Minibinder mutations against an AraC family transcriptional regulator

A tyrosine, offering both an aromatic ring and a hydrogen-bonding hydroxyl, sat at the center of the site on this target, an AraC family transcriptional regulator from Eubacteriales. Every structure and binding outcome described here was computed, and none was measured.

Target sequence: MIYLELFLLDIIQSHSSVQTTPPVRHPGFFEDASPNRKKRLEPILQYMQFHICERLTLSTICEKFSLSRSSLQTLFHNEKGCGAMEYFSELKIQRAKDIIRDGNMNFTEIAYYLSYSSLPYFSRCFKKSTGMSPAKYASSVKGISQALKNAPARSAPVREA

Starting 63-residue minibinder: SNYYIENMTPEEFERKKMKAFRLARQRMKAGQSMEEAFRSIAEEYQDKDPPLAEVARDVAQKM

Predicted starting complex, target first:
């Protein structure tokens, strides 16, 4: 009888939740990465953050870190559950969210700031990652954006450098 | 090769790029194209703030 109650609760959550929480599965939840893989990954993640406003290619990262494409992709799949360039795209979208919350750029400026080739392409990537358009996201964070303007801590470098 | 860009921290680079975009917005409101705005920022700031000028030039070159 307890299983029926848990089953009904799951059904209710499914029907009442229209907001698709990203089915984001943090890649690290599956297994602890070995210390050596984490140490190899950290410089690459910092390099991605340094170049967040640029276009990186898989080849450029491979050359910088003396890795084959397969080794780089295996490292990211094991540690993040996605390819290296997919992860970099996710970092850009997280930065785009921060910029939208600040309210200091329009969407065309954000697209070029993050080195997307066009606003329509940026919008498609944003929706693919977040489940909503940049405009819908901006509307949803309107109150948060105003609160952040009153909180100087929001300008801190919180990228876990 | 861009000396200042290569020697900035990630936080400094993004701050400079964000500032360059704020300055460019003012010039675009005054009628410049986006590329023209970033090139004029690079020229104006090359002595006052060379890191900013280099970032603005880099943006313009990639347009």
């Amino acid at each position: 009888m307890i299983y029926l109650e848990l089953f009904l609760l799951d059904i209710i959550q499914s029907h009442s939740s229209v907001q698709t929480t990203p089915p984001v599965r943090h890649p690290g939840f599956f297994e602890d990465a070995s210390p050596n893989r984490k140490k190899r990954l950290e410089p690459i993640l910092q390099y991605m953050q340094f170049h967040i406003c640029e276009r990186l290619t898989l080849s450029t990262i491979c050359e910088k870190f003396s890795l084959s494409r397969s080794s780089l992709q295996t490292l990211f799949h094991n540690e993040k559950g996605c390819g290296a360039m997919e992860y970099f795209s996710e970092l850009k979208i997280q930065r785009a969210k921060d910029i939208i919350r600040d309210g200091n750029m329009n969407f065309t400026e954000i697209a070029y700031y993050l080195s997307y080739s066009s606003l329509p392409y940026f919008s498609r990537c944003f929706k693919k990652s977040t489940g909503m358009s940049p405009a819908k996201y901006a509307s949803s964070v309107k109150g948060i954006s105003q609160a952040l303007k009153n909180a100087p801590a929001r300008s801190a470098p919180v990228r876990e450098a | 090769s861009n000396y200042y860009i290569e020697n900035m921290t990630p936080e400094e680079f993004e701050r400079k790029k964000m500032k360059a975009f704020r300055l460019a917005r003012q010039r675009m409101k005054a009628g410049q194209s986006m590329e023209e705005a970033f090139r004029s920022i690079a020229e104006e700031y090359q002595d006052k703030d060379p890191p900013l000028a280099e970032v603005a030039r880099d943006v313009a070159q990639k347009m």

That tyrosine was the target's Y113, and the binder lay across it mainly with its second helix. Each step mutated the running best, initially the starting design. Below, mutated residues belong to the binder and the residues they touch belong to the target.

Step 1. F13L replaced a phenylalanine that packed against C53 and E54. Predicted binding outlook for F13L: likely negative. No reliable pose emerged, so new contacts could not be read. Leucine may have been too small to cover this target loop as the ring had.

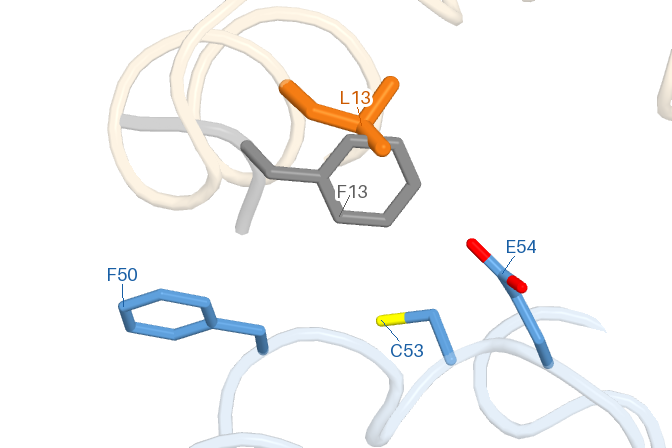
F13L near target F50, C53 and E54, with the old side chain gray, the new one orange and target residues blue. Each close-up shows one of several predicted models, with close polar atoms joined by dashes; the description keeps to bonds found in a majority of the models.

Step 2. F13A removed the same ring, and E14L replaced a glutamate that touched C53, formed a salt bridge with R95 and hydrogen-bonded to Y113. There was reason to expect that the pair made binding much weaker. The complex could not be modelled confidently. Packing and polar anchoring were probably lost together.

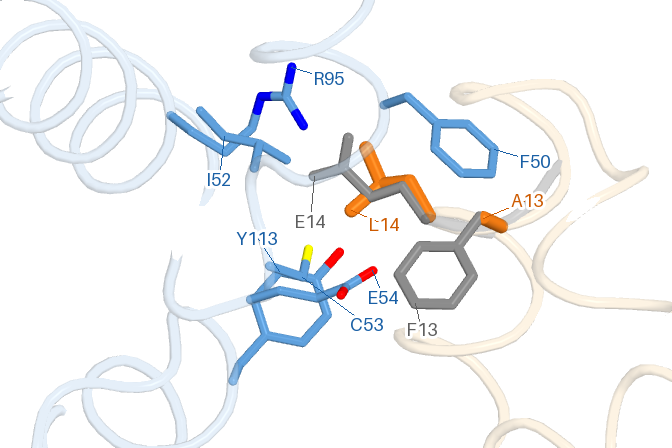
F13A and E14L laid onto the earlier pose, near target C53, E54, R95 and Y113.

Step 3. E14A took away that glutamate, while K17R replaced a lysine that packed on C53 and Y113 and hydrogen-bonded to their backbones. The variant's predicted engagement with the target likely faded. Its placement was uncertain. Arginine kept the positive charge, but alanine could not pair with R95, one plausible cost.

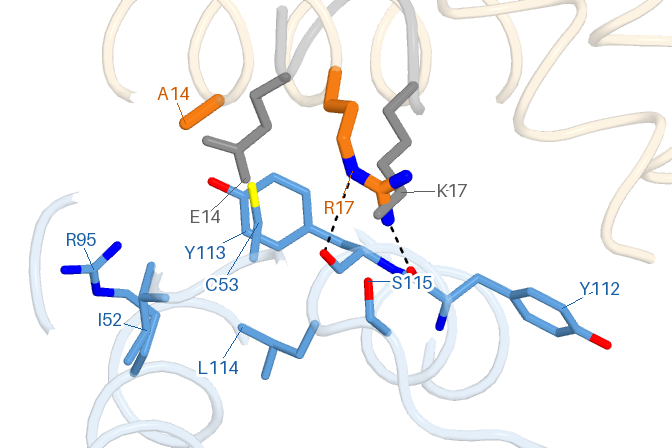
E14A and K17R near target C53, R95 and Y113.

Step 4. F13I changed the ring beside C53 and E54, and M18L changed a methionine resting on I99, M105 and Y113. Relative to the running best, the pair seemed to strongly disfavor complex formation in the model. No dependable pose resulted. Both replacements were hydrophobic, so shape and reach may have mattered.

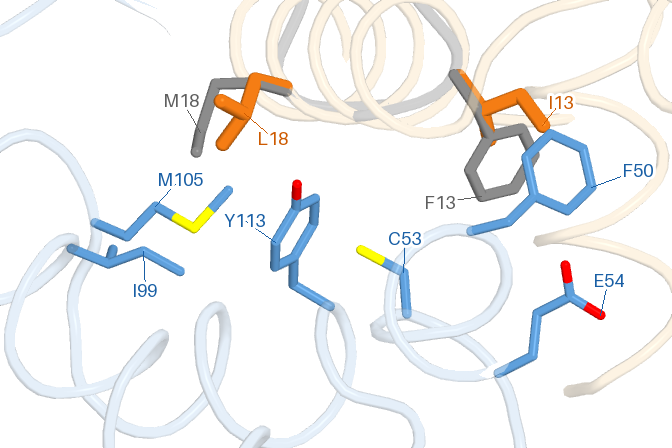
F13I and M18L laid onto the earlier pose, near target C53, I99, M105 and Y113.

Step 5. M18P replaced that methionine, and F21Y added a hydroxyl to a ring packed against M105, E109, Y112 and Y113. Predicted binding outlook for the pair: likely very negative. The binder found no convincing position. Proline lacks an amide hydrogen and may have distorted the contact helix, leaving the tyrosine's own effect unknown.

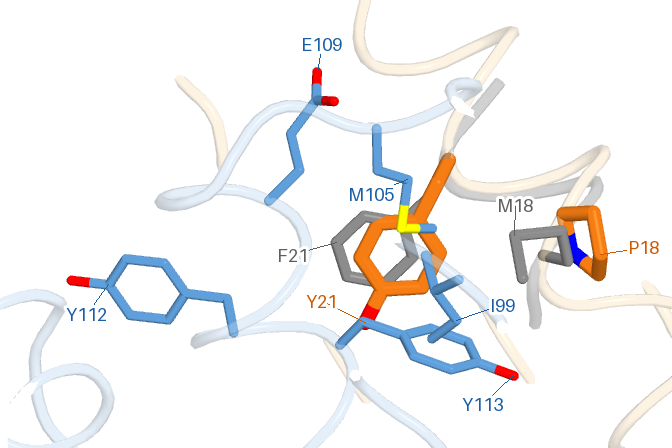
M18P and F21Y laid onto the earlier pose, near target I99, M105, Y112 and Y113.

Step 6. K17S shortened the lysine that reached the C53 and Y113 backbones, and M18K put a charge where methionine had met I99, M105 and Y113. There was reason to expect much weaker binding. The pose was unresolved. Serine probably fell short, and lysine would be costly to bury against nonpolar side chains.

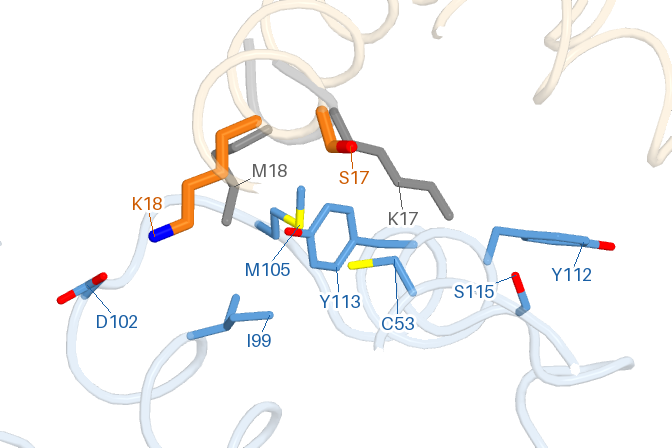
K17S and M18K laid onto the earlier pose, near target C53, I99, M105 and Y113.

Step 7. P10A replaced a proline lying against F50, and E14D shortened the glutamate that held R95 and Y113. The variant's modelled engagement likely faded. No trustworthy arrangement was available to inspect. Less contact with F50, a shorter acid, or both could have been responsible.

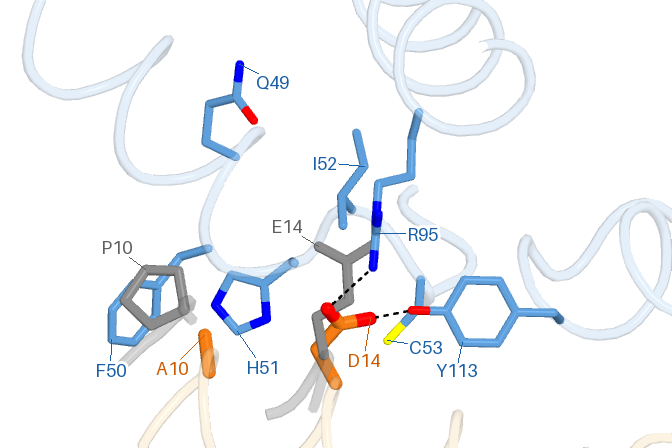
P10A and E14D near target F50, R95 and Y113.

Step 8. M18F replaced the methionine on I99, M105 and Y113, while R25F replaced an arginine that formed a salt bridge with E109 and hydrogen-bonded to the N104 backbone. Relative to the running best, the pair seemed to strongly favor complex formation in the model, and both were carried forward. The pose shifted. F18 kept the methionine's partners and added N104, and F25 packed on M105, E109 and Y112. Binder K17 traded its hydrogen bonds to the target backbone for a salt bridge with E54, binder R22 met N104, and binder E14 stopped packing on Y113 but kept its hydrogen bonds. Broader nonpolar burial around M105 probably outweighed the polar losses, though neither ring could be credited alone.

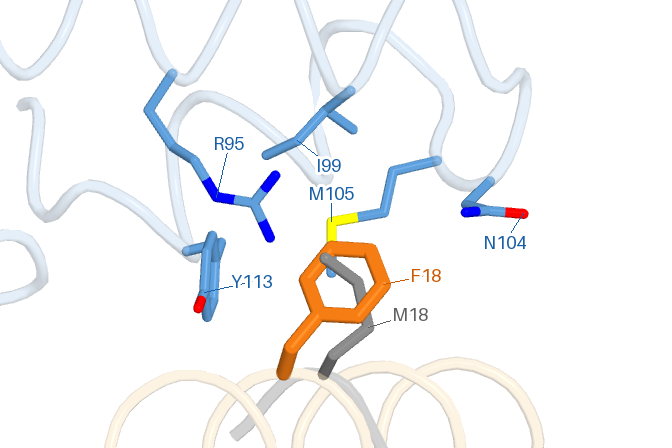
M18F near target I99, N104, M105 and Y113.

Step 9. E14L, now alone, removed the glutamate's links to R95 and Y113. Predicted binding outlook for E14L: likely negative. Leucine packed only on I52, and binder P10 lost contact with Q49. A hydrophobic contact apparently could not replace the charge pairing and hydrogen bonds.

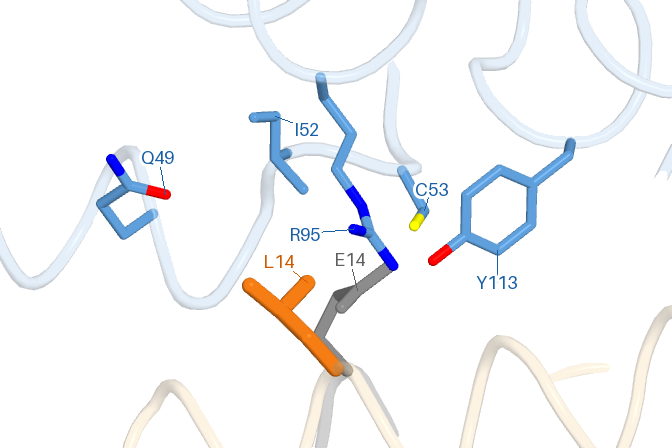
E14L near target Q49, I52, R95 and Y113.

Step 10. T9W enlarged a loop threonine that only grazed F50, and F21V shrank the ring resting on Y113. There was reason to expect that these mutations made binding much weaker. The prediction did not settle on a pose. Valine may have left Y113 poorly covered, or tryptophan may have crowded the interface edge.

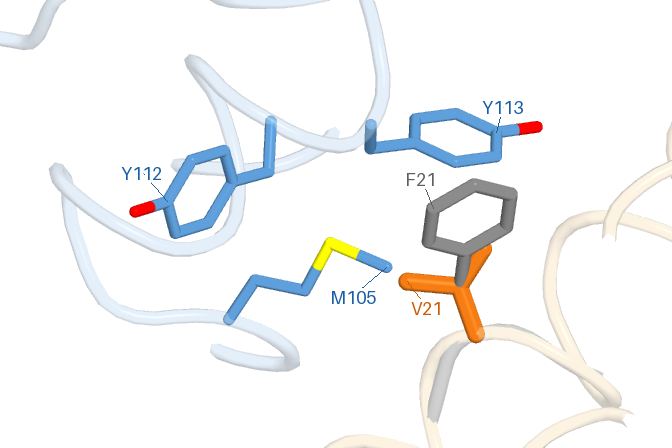
F21V laid onto the earlier pose, near target M105, Y112 and Y113.

Step 11. M34Y replaced a methionine in the binder's third helix that packed on Y112. The M34Y variant's predicted engagement likely faded. Tyrosine still touched Y112, so the contacts did not explain the decline.

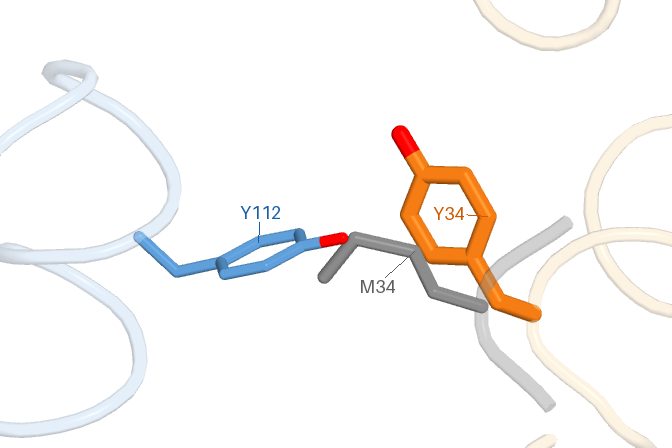
M34Y beside target Y112.

Step 12. M28Q changed a second-helix methionine that had no consistent contact with the target. Relative to the running best, M28Q seemed to strongly favor complex formation in the model, and it was carried forward. Glutamine made no lasting contact either, but binder F18 gained a backbone hydrogen bond to Y113, binder F21 packed on Y112, and binder R22 reached M105. The effect was presumably indirect, perhaps through a change in how the helix sat.

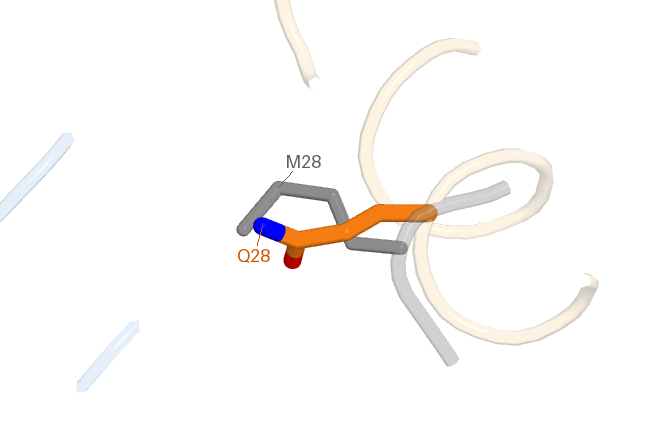
M28Q, with no target residue close enough to be drawn.

Step 13. K17H replaced the lysine that touched C53 and paired with E54, and F18I replaced the ring on I99, N104, M105 and Y113. Predicted binding outlook for the pair: likely very negative. Histidine packed on C53 and Y113 and hydrogen-bonded to the latter, but the salt bridge vanished. Isoleucine lost N104 and the backbone hydrogen bond to Y113, and binder E14 lost its hydrogen bonds to that tyrosine too. Histidine's new bond apparently did not make up for these losses.

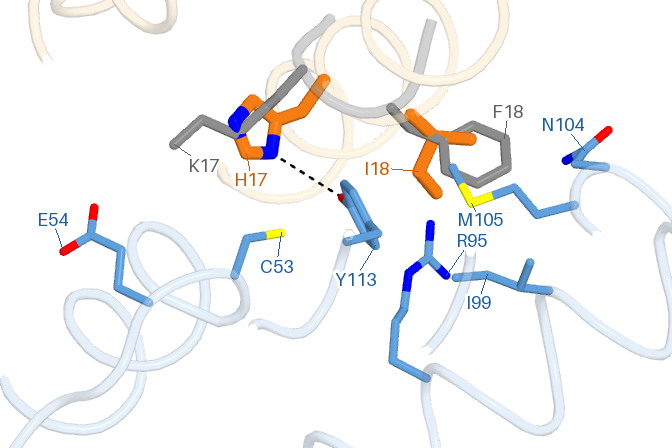
K17H and F18I near target C53, E54, N104, M105 and Y113.

Step 14. M34A trimmed the methionine packed on Y112, and M63R replaced the terminal methionine, which only brushed that residue. There was reason to expect much weaker binding. No credible pose was obtained. Alanine may have uncovered Y112 or loosened the binder's fold, although the arginine's share was unknown.

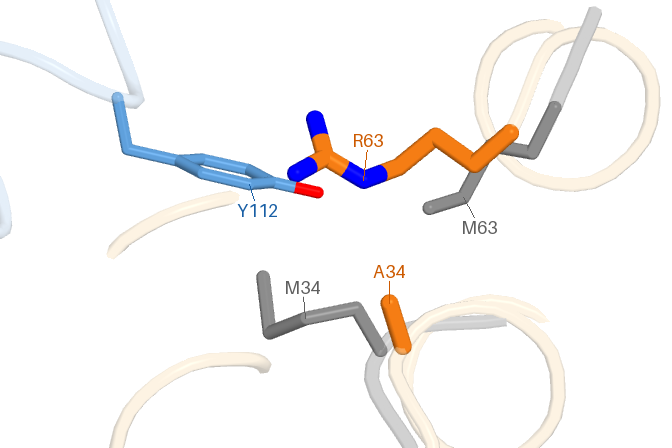
M34A and M63R laid onto the earlier pose, near target Y112.

Step 15. E14D, this time by itself, shortened the glutamate that packed on I52 and held R95 and Y113. The variant's computed engagement likely faded. Aspartate kept the salt bridge and a hydrogen bond to Y113, but lost the I52 contact and the backbone hydrogen bond. This suggested that length mattered as well as charge.

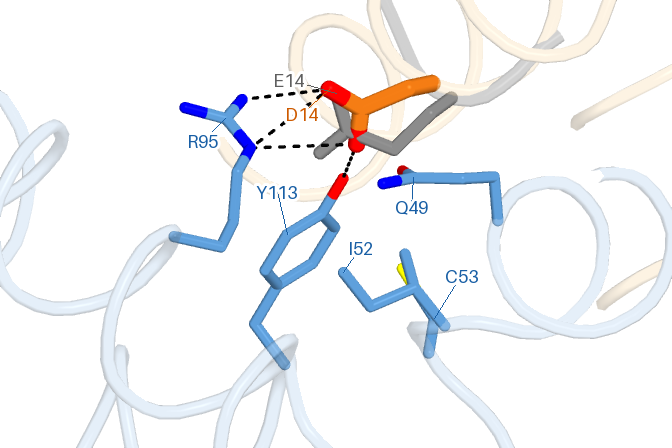
E14D near target I52, R95 and Y113.

Step 16. F18W enlarged the ring on I99, N104, M105 and Y113, and R22L replaced an arginine lying against N104 and M105. Relative to the running best, the pair seemed to strongly disfavor complex formation in the model. Both new residues kept their packing partners, binder I5 reached F50, and binder K62 paired with E54. However, the hydrogen bonds from positions 14 and 18 to Y113 disappeared. The bulkier ring may have displaced the helix, though R22L could also have contributed.

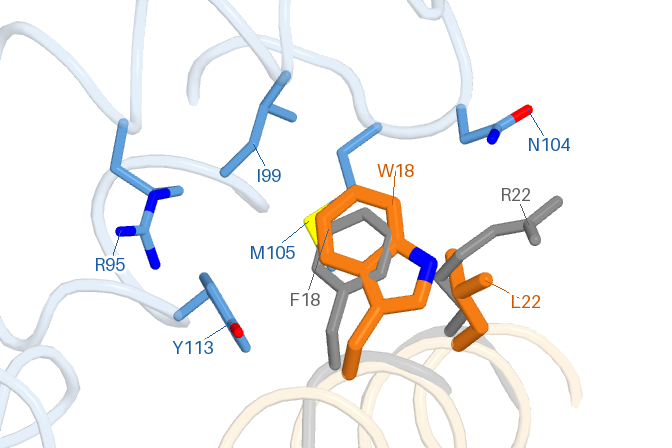
F18W and R22L near target I99, N104, M105 and Y113.

The best design overall came from step 12 and carried M18F, R25F and M28Q. Its interface was modelled confidently, and its predicted binding was far better than that of the start.

Final sequence: SNYYIENMTPEEFERKKFKAFRLAFQRQKAGQSMEEAFRSIAEEYQDKDPPLAEVARDVAQKM

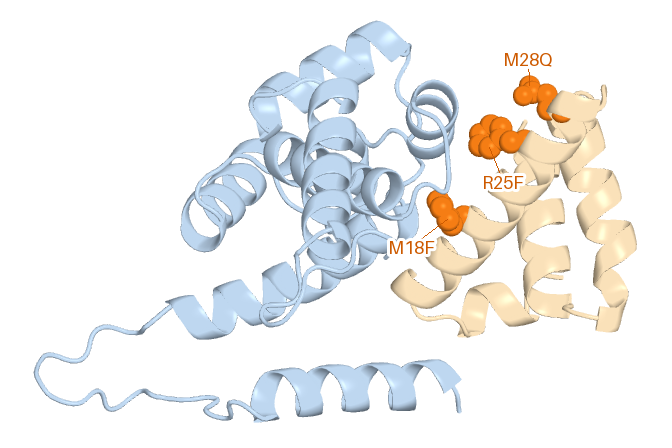
The final complex, with the target pale blue, the binder pale orange and the side chains that differ from the start as orange spheres.

The predictions favored a helix that combined a polar anchor with aromatic packing. The anchor was glutamate at binder position 14, paired with target R95 and hydrogen-bonded to Y113. Phenylalanines at binder positions 18, 21 and 25 covered the target surface formed by I99, M105, Y112 and Y113, supported by binder R22 and M34. At one end, binder P10 and F13 rested on target F50. Binder K17 and K29 met the target's acidic E54 and E109, and glutamine was preferred to methionine at binder position 28 without steadily touching the target.

The predictions argued against leucine or aspartate at binder position 14, leucine at 13 and tyrosine at 34, each tried alone. Proline, lysine, leucine, isoleucine and tryptophan at 18 also appeared in poorer designs, as did the replacements at 17 and 21, but always alongside another mutation, so those cautions were less certain.